The target is a bacterial copper chaperone, a small protein of the kind that ferries copper ions within the cell. Its sequence is: MKVKIKVPDMHCDHCKMTLEQSVGSLEGVSSVTVDLDARVVEADGEFELDDVVSAITNSGYSAREILDIQ

The site lies where a helix meets the edge of a β-sheet, and the binder is an antibody Fv. Everything described here, structures and outcomes alike, comes from computation and may not reflect real binding. The starting Fv is: VH: EVQLVESGGGLVQPGGSLRLSCVASGLTSRLLPMSWVRQAPGKGLEWVSAIVGPGGTTYYSDSVKGRFTISRDSSMNTLYLQMDSLRVEDTAVYFCARSNTIVVGGEFPGPGELDYWGQGTLVTVSS VL: QSVVTQPPSVSAAPGQKVTISCSGGSFATDDSDFSWYQQLPGTAPKLLIYDNIQRFSGIPDRFSGSKSGTSATLDITGLQTGDEADYYCGTDDGSRKRAVFGGGTKLTVL

Computed backbone of the complex, before any changes:
Amino acid sequence: MKVKIKVPDMHCDHCKMTLEQSVGSLEGVSSVTVDLDARVVEADGEFELDDVVSAITNSGYSAREILDIQ
Amino acid sequence: EVQLVESGGGLVQPGGSLRLSCVASGLTSRLLPMSWVRQAPGKGLEWVSAIVGPGGTTYYSDSVKGRFTISRDSSMNTLYLQMDSLRVEDTAVYFCARSNTIVVGGEFPGPGELDYWGQGTLVTVSS
Amino acid sequence: QSVVTQPPSVSAAPGQKVTISCSGGSFATDDSDFSWYQQLPGTAPKLLIYDNIQRFSGIPDRFSGSKSGTSATLDITGLQTGDEADYYCGTDDGSRKRAVFGGGTKLTVL
Repeated sequence: MKVKIKVPDMHCDHCKMTLEQSVGSLEGVSSVTVDLDARVVEADGEFELDDVVSAITNSGYSAREILDIQ
Repeated sequence: EVQLVESGGGLVQPGGSLRLSCVASGLTSRLLPMSWVRQAPGKGLEWVSAIVGPGGTTYYSDSVKGRFTISRDSSMNTLYLQMDSLRVEDTAVYFCARSNTIVVGGEFPGPGELDYWGQGTLVTVSS
Repeated sequence: QSVVTQPPSVSAAPGQKVTISCSGGSFATDDSDFSWYQQLPGTAPKLLIYDNIQRFSGIPDRFSGSKSGTSATLDITGLQTGDEADYYCGTDDGSRKRAVFGGGTKLTVL
């Protein structure tokens, strides 16, 4: 599964690094890509959507919408 | 790929009841709202109902409130619409649709992000 | 009759531009968001624009949305015969409790 999630309150390189680490540490996530300009977190692997959303929200950021699912 | 398939439509007399089902394949989650939207023959779209968030908060249009009940099963792959006290004006093709908006609480996100739709099931209410 | 109004029909030749309006009337507020859907004959609706201006994945940039107050506009440039369809706007009541679709606009490409 590959999912793109809009995270509109992600503004800086520290935000990007935090989200890469938090989402990337989840069981089943093979890779994570954060596009700071687009405000998008992309996760690839075998995971539950709820776990990725929780990792984002527990880091202090908002998961707003799904932009793409594969 | 996300796919939605409605079923349960048919011919029913006024005052009768019918239960619609919508089976989802692909990604299912309580975080993504689900809606019913109907379209009477030759007419426009009418939003009917939504179920939102992990707690399953429900919303209804004024035209169906008190007569229709939206629900989903525990696996979250099937959405239902229980339709009671049916009227001739309820005759329509009924679509289920999914929102791309992530909702953690129960806040209604509006009609604006229905990214996947089924092909619809016809309900005819006629005496 | 929807309380959210759209012109019943619009038409233009291939390659031209059309504008479809959506008036929220008393239903929408300044906080309401607008979306646009295309419905080809005999098919389910397809999301074009959400959050007033955002194109959904795979929608070409000749489709664009805008919002002014409680009204919204869909612009379609470079019209193609395949664009002939019904177009619906959708909005909420600002309190996030109800949703309404506009009455729909039939686009004819002549």

Each chain is numbered sequentially, with antibody residues marked VH or VL. The target's helix presents L49, D50 and V53, its edge strand runs from R64 to I69, and M1 lies nearby. Initially, CDR-H1 covers the helix and reaches M1 and I69, CDR-H3 pairs with the strand, and VL meets R64 and E65. Each variant is compared with its parent, the best design up to that point.

The first variant is VH S29Y/I102S. VH S29 hydrogen-bonds to target D50 and rests on L49, while VH I102 lies against target V53 and A63 through I66, pairing its backbone with R64. With these mutations in place, predicted binding is much weaker than the parent's, and no reliable complex emerges. Serine probably cannot fill the space between helix and strand, and tyrosine may crowd the helix.

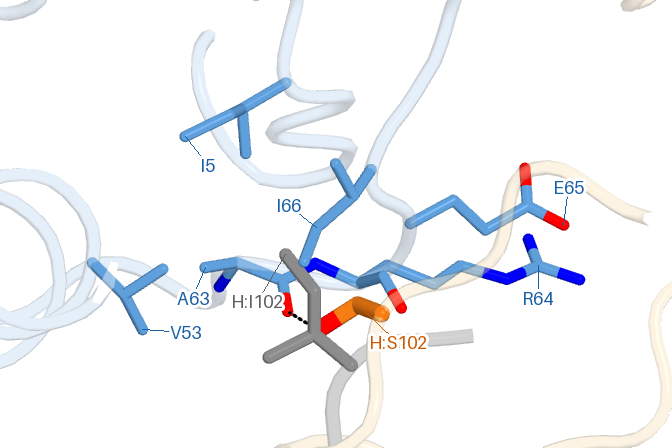
VH I102S beside target V53 and A63 through I66, with the old side chain gray, the new one orange and target residues blue. Dashes in these pictures mark polar contacts in a single prediction; only those that persist from model to model count as bonds in the text.

In VH L27Y/G55R/T101I, the outgoing leucine touches target M1 and I69, the glycine has no stable contact, and the threonine grazes R64 and E65. The predicted effect is favorable, and this variant becomes the parent. VH Y27 extends to target L49, while VH R55 stays clear and VH I101 remains marginal. Meanwhile, VH L32 leaves target L49, and VH N100 loses its side-chain hydrogen bond to the I66 backbone. Broader coverage by the ring may help, as may added positive charge facing an acidic target, but the contributions cannot be separated.

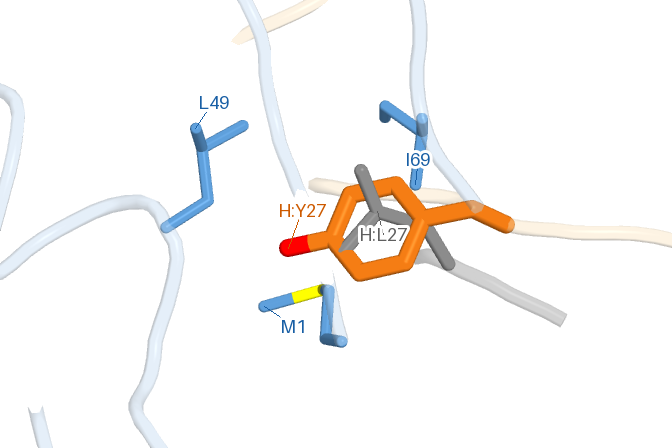
VH L27Y with target M1, L49 and I69.

VH Y27H/S29K with VL Y50K alters the tyrosine on target M1, L49 and I69, the serine bonded to D50, and the VL tyrosine bonded to E65. In the model, the combination seems to diminish affinity sharply, leaving the docking uncertain. Both lysines replace partners of acidic residues, so complementary charge apparently does not suffice. Their length, or histidine's polarity on a hydrophobic patch, may be the obstacle.

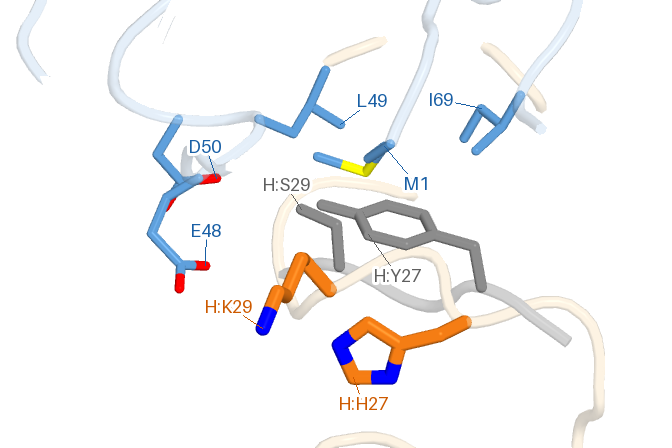
VH Y27H/S29K overlaid on the parent's pose, near target M1, L49, D50 and I69.

VH Y27N/S29P/E113D changes the same CDR-H1 pair and shortens a glutamate lying near the like-charged target E65. This variant's predicted binding falls far below the parent's, with no dependable orientation. Asparagine offers little nonpolar surface, proline lacks a hydroxyl for target D50, and aspartate keeps the negative charge. Any of these could contribute.

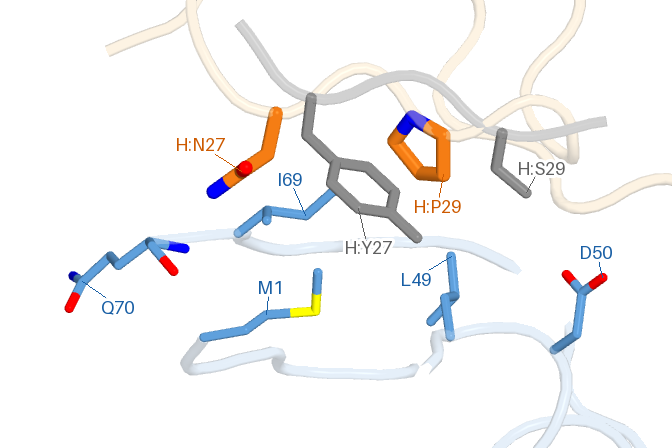
VH Y27N/S29P with target M1, L49, D50 and I69.

VH Y27S/N100H pairs another replacement of that tyrosine with one at the asparagine that rests on target I66 and bonds to it backbone to backbone. Modelled binding is much weaker, and the Fv is not placed with confidence. Serine is presumably too short to span target M1, L49 and I69, and a histidine ring may sit awkwardly against the strand.

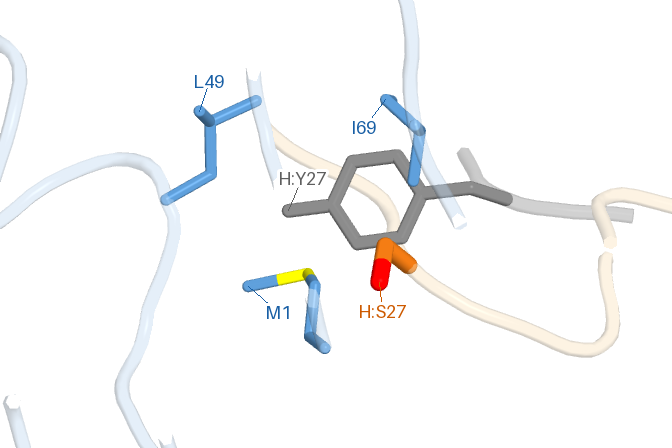
VH Y27S with target M1, L49 and I69.

VH S29G/L32I/I101L removes the hydroxyl serving target D50 and swaps the isomers of side chains that brush I66, R64 and E65. The computed effect is strongly unfavorable, with no clear binding mode. Glycine may loosen CDR-H1 besides forfeiting a hydrogen bond, and altered branching could reshape either loop.

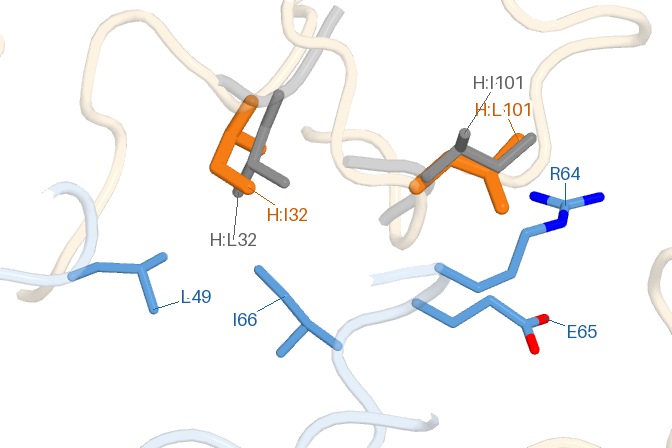
VH L32I/I101L near target L49, R64, E65 and I66.

In VH L32M/I102T/V104I, the central isoleucine is wedged between target V53 and the strand, whereas the leucine and valine only skim I66 and V53, respectively. These mutations are predicted to reduce affinity greatly, and the complex is poorly defined. Threonine retains isoleucine's β-branch but is smaller and polar. As with serine earlier, lost hydrophobic bulk at VH 102 is a plausible cause, though it is not tested alone.

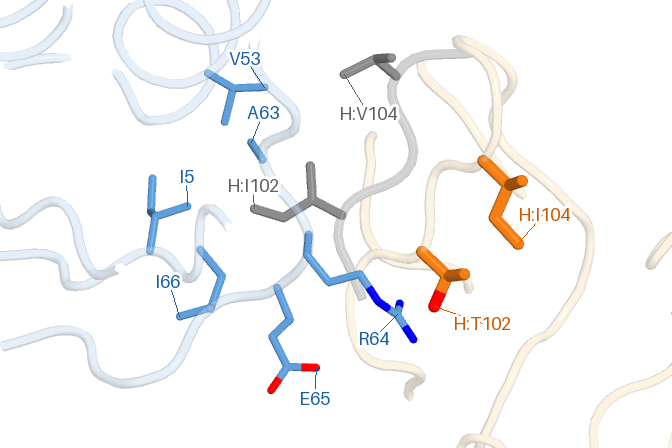
VH I102T/V104I overlaid on the parent's pose, with target V53 and A63 through I66.

VH L31Y/N100M replaces a leucine lying on target L49, D50 and V53, together with the asparagine on I66. The variant is expected to underperform the parent by a wide margin. VH Y31 gains a hydrogen bond to target S54 but leaves L49, and VH M100 keeps the backbone pairing while losing its packing on I66. New contacts elsewhere include a salt bridge from VH R30 to target D50. These additions apparently fail to offset the poorer fit at the mutated positions.

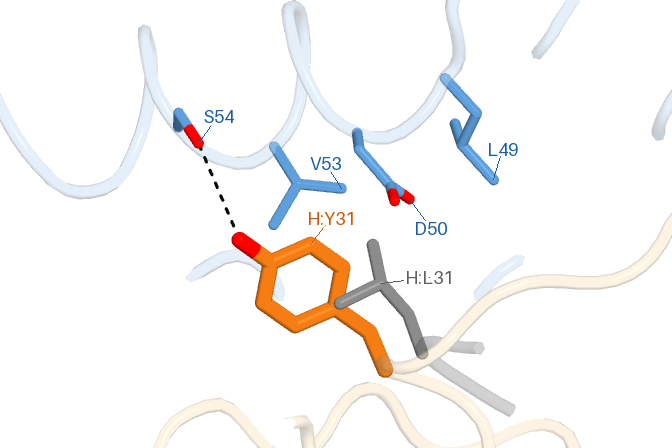
VH L31Y with target L49, D50, V53 and S54.

VH N100Y/I101W puts aromatic rings in place of the asparagine paired with target I66 and the isoleucine skirting R64 and E65. Predicted binding is far weaker, and no trustworthy pose is found. Adjacent bulky side chains may prevent CDR-H3 from lying close along the strand.

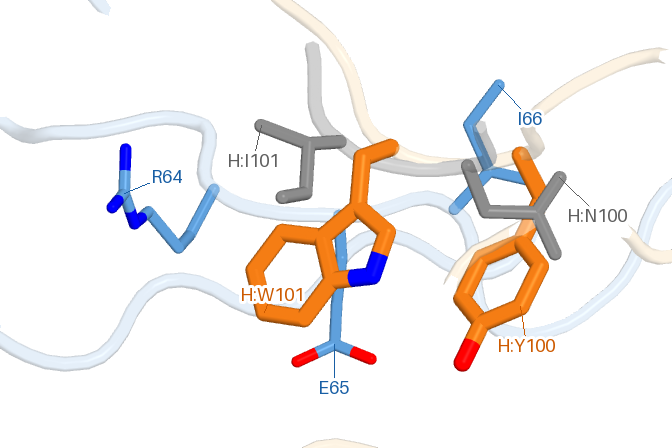
VH N100Y/I101W beside target R64, E65 and I66.

VH Y27L/E113R/D115H restores the original leucine over target M1, L49 and I69 and removes two acids, the glutamate near target E65 and an aspartate with no stable contact. The modelled effect is favorable, making this the new parent. VH L27 covers the same patch, VH R113 has no lasting partner, and VH H115 grazes target E65. VH S29 and L32 settle against target L49, and VH R30 forms a salt bridge to D50. Relief of charge repulsion is a likely contributor, and the tyrosine at VH 27 proves dispensable in this setting.

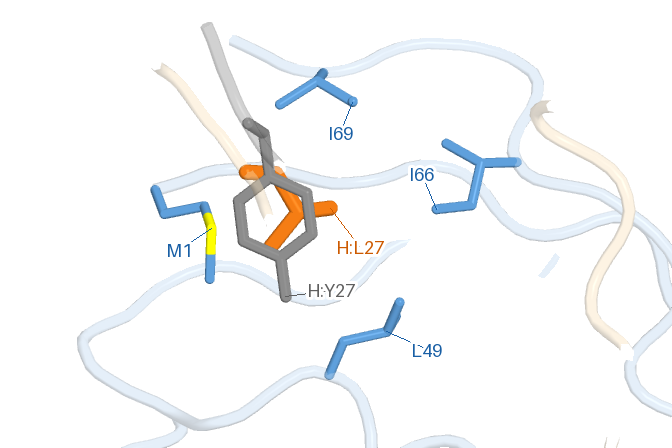
VH Y27L with target M1, L49, I66 and I69.

VH R30P/N100S with VL D51Y changes the arginine bridged to target D50, the asparagine now bonded to I66 through both backbone and side chain, and an aspartate near E65. The set appears to cut predicted affinity steeply, leaving the pose unresolved. Proline removes the salt bridge and constrains the loop, while serine may be too short to cover target I66. Any benefit from removing the VL acid is hidden.

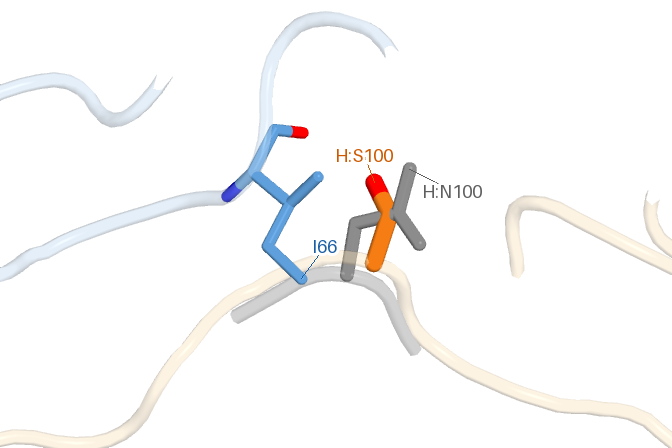
VH N100S overlaid on the parent's pose, beside target I66.

VH L27F/N100G with VL Y50F involves the leucine on target M1, L49 and I69, the asparagine on I66, and the tyrosine that touches and hydrogen-bonds to E65. Computed binding trails the parent's badly, without a convincing complex. Since a ring was accommodated at VH 27 before, the likelier causes are a more flexible CDR-H3 and the missing VL hydroxyl.

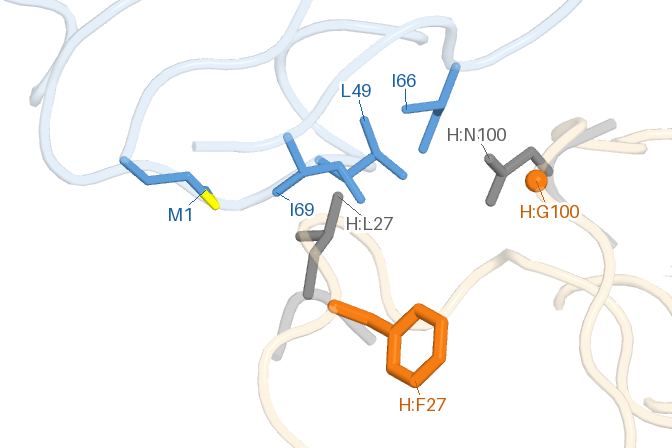
VH L27F/N100G overlaid on the parent's pose, with target M1, L49, I66 and I69.

VH R30M/L32F/N100R replaces residues that engage target D50, L49 and I66, respectively. With these in place, binding is predicted to be much weaker, and the arrangement of the partners is uncertain. Methionine cannot form the salt bridge, and phenylalanine and arginine may overfill the space around target L49 and I66.

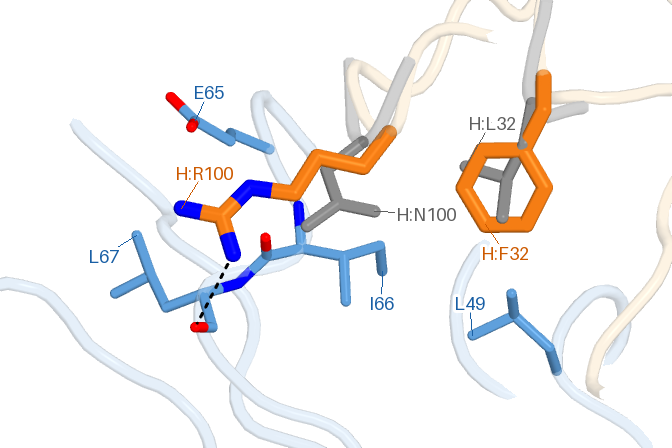
VH L32F/N100R with target L49, E65, I66 and L67.

VH S29R/L31A/L32H alters the residues that together cover target L49, D50 and V53. The expected effect is severely unfavorable, and no pose is well supported. Alanine and histidine probably strip away hydrophobic cover from the helix. Arginine at VH 29, like lysine before it, does not rescue its variant despite the nearby acid.

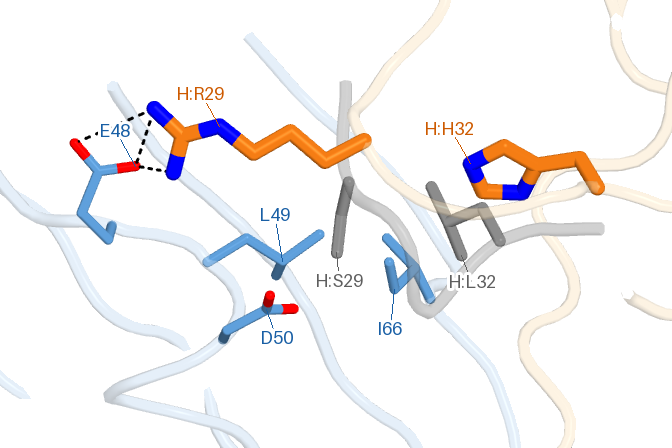
VH S29R/L32H with target E48, L49, D50 and I66.

VH V104T/F108R changes a valine at the fringe of target V53 and a phenylalanine with no persistent contact. The pair seems to enhance modelled affinity and is carried forward. VH T104 is just as peripheral and VH R108 finds no stable partner, so direct contacts do not explain the gain. Long-range attraction or a better-shaped CDR-H3 might.

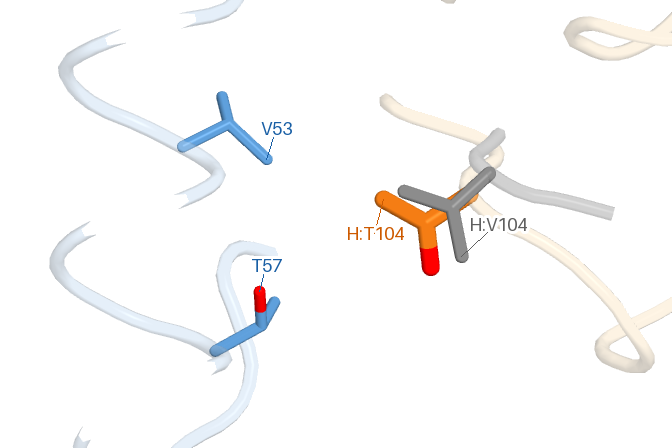
VH V104T near target V53 and T57.

VH N100R/I101L/R113K replaces the asparagine on target I66, the isoleucine now resting on E65, and an arginine without a steady partner. This variant's predicted binding lags far behind the parent's. VH R100 keeps the strand pairing and adds packing and a hydrogen bond to the backbone of target L67, while VH L101 still touches E65. However, VH L27 loses target M1 and L49. The longer side chain may shift the Fv, gaining on the strand at the expense of the hydrophobic patch.

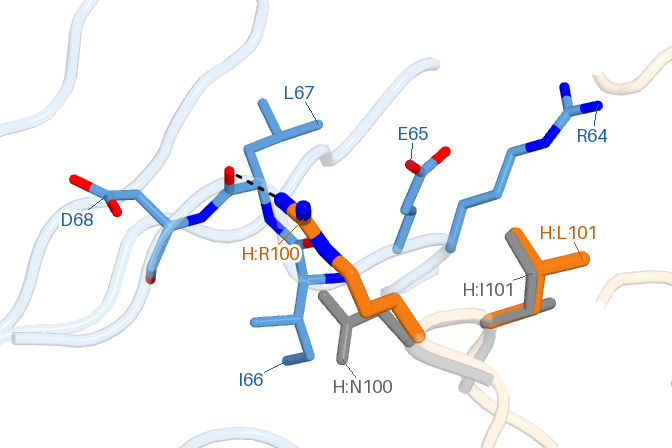
VH N100R/I101L along target R64 through D68.

VH V52T/T104V with VL Q54E returns valine to the position that brushes target V53 and changes two residues lacking stable contacts. Predicted binding is much weaker. Contacts are essentially unchanged and offer no explanation, although the new glutamate does add negative charge opposite an acidic protein.

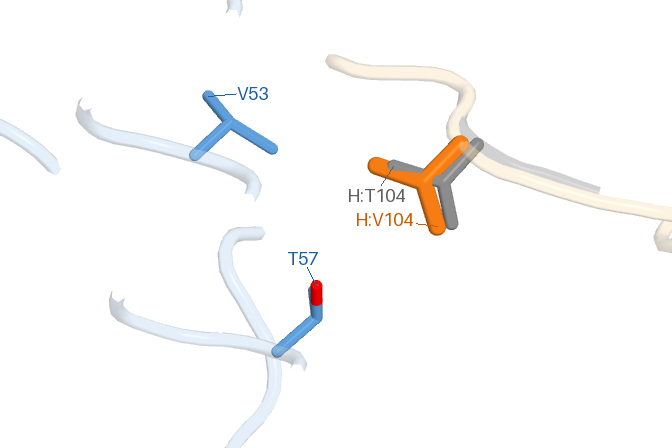
VH T104V near target V53 and T57.

In VH T28S/P54S/I101T, only the isoleucine has a steady contact, on target E65. The computed effect is markedly unfavorable. VH T101 merely grazes target R64 and E65, and neither serine engages. Reduced packing may matter, as may a CDR-H2 loosened by the loss of proline.

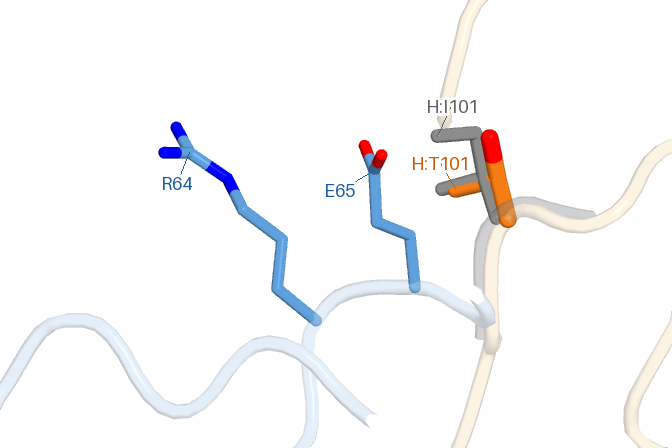
VH I101T with target R64 and E65.

The best design is therefore the parent established by VH V104T/F108R. It carries VH G55R/T101I/V104T/F108R/E113R/D115H, has a confidently modelled interface, and is predicted to bind far better than the starting Fv: VH: EVQLVESGGGLVQPGGSLRLSCVASGLTSRLLPMSWVRQAPGKGLEWVSAIVGPRGTTYYSDSVKGRFTISRDSSMNTLYLQMDSLRVEDTAVYFCARSNIIVTGGERPGPGRLHYWGQGTLVTVSS VL: QSVVTQPPSVSAAPGQKVTISCSGGSFATDDSDFSWYQQLPGTAPKLLIYDNIQRFSGIPDRFSGSKSGTSATLDITGLQTGDEADYYCGTDDGSRKRAVFGGGTKLTVL

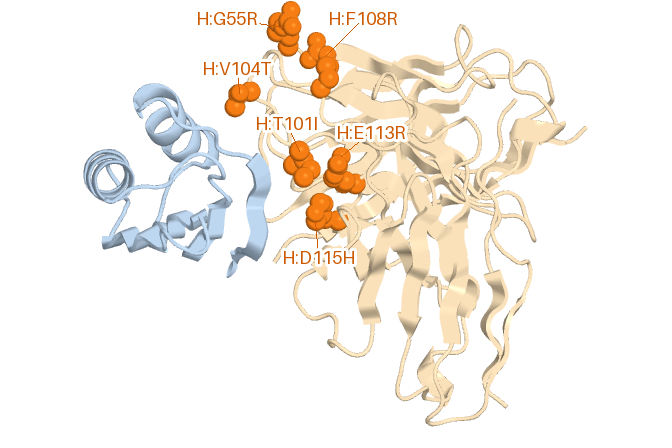
The whole final complex, with the target pale blue, the Fv pale orange and side chains that differ from the start as orange spheres.

Against this target, the predictions favor a binder that pairs with the edge strand while covering the adjacent hydrophobic surface. VH N100 and I102 supply backbone bonds to target I66 and R64, with a compact amide at the first position and a branched hydrocarbon at the second, reaching V53. VH I101 rests on target E65. CDR-H1 does best with leucine or tyrosine at VH 27 over target M1, L49 and I69, leucines at VH 31 and 32, and a small hydroxyl at VH 29 for D50. On the polar rim, VL Y50, D51 and S57 meet target E65, R64 and D68, respectively.

The predicted gains come with this core preserved and the surrounding loops made more positive, especially by removing acid near target E65. Because the mutations come in groups, individual preferences remain inferences. The models argue against small or polar replacements for the hydrophobic anchors, against substituting VH S29 or N100, and against forcing long basic side chains into closely fitted positions simply because an acid lies nearby.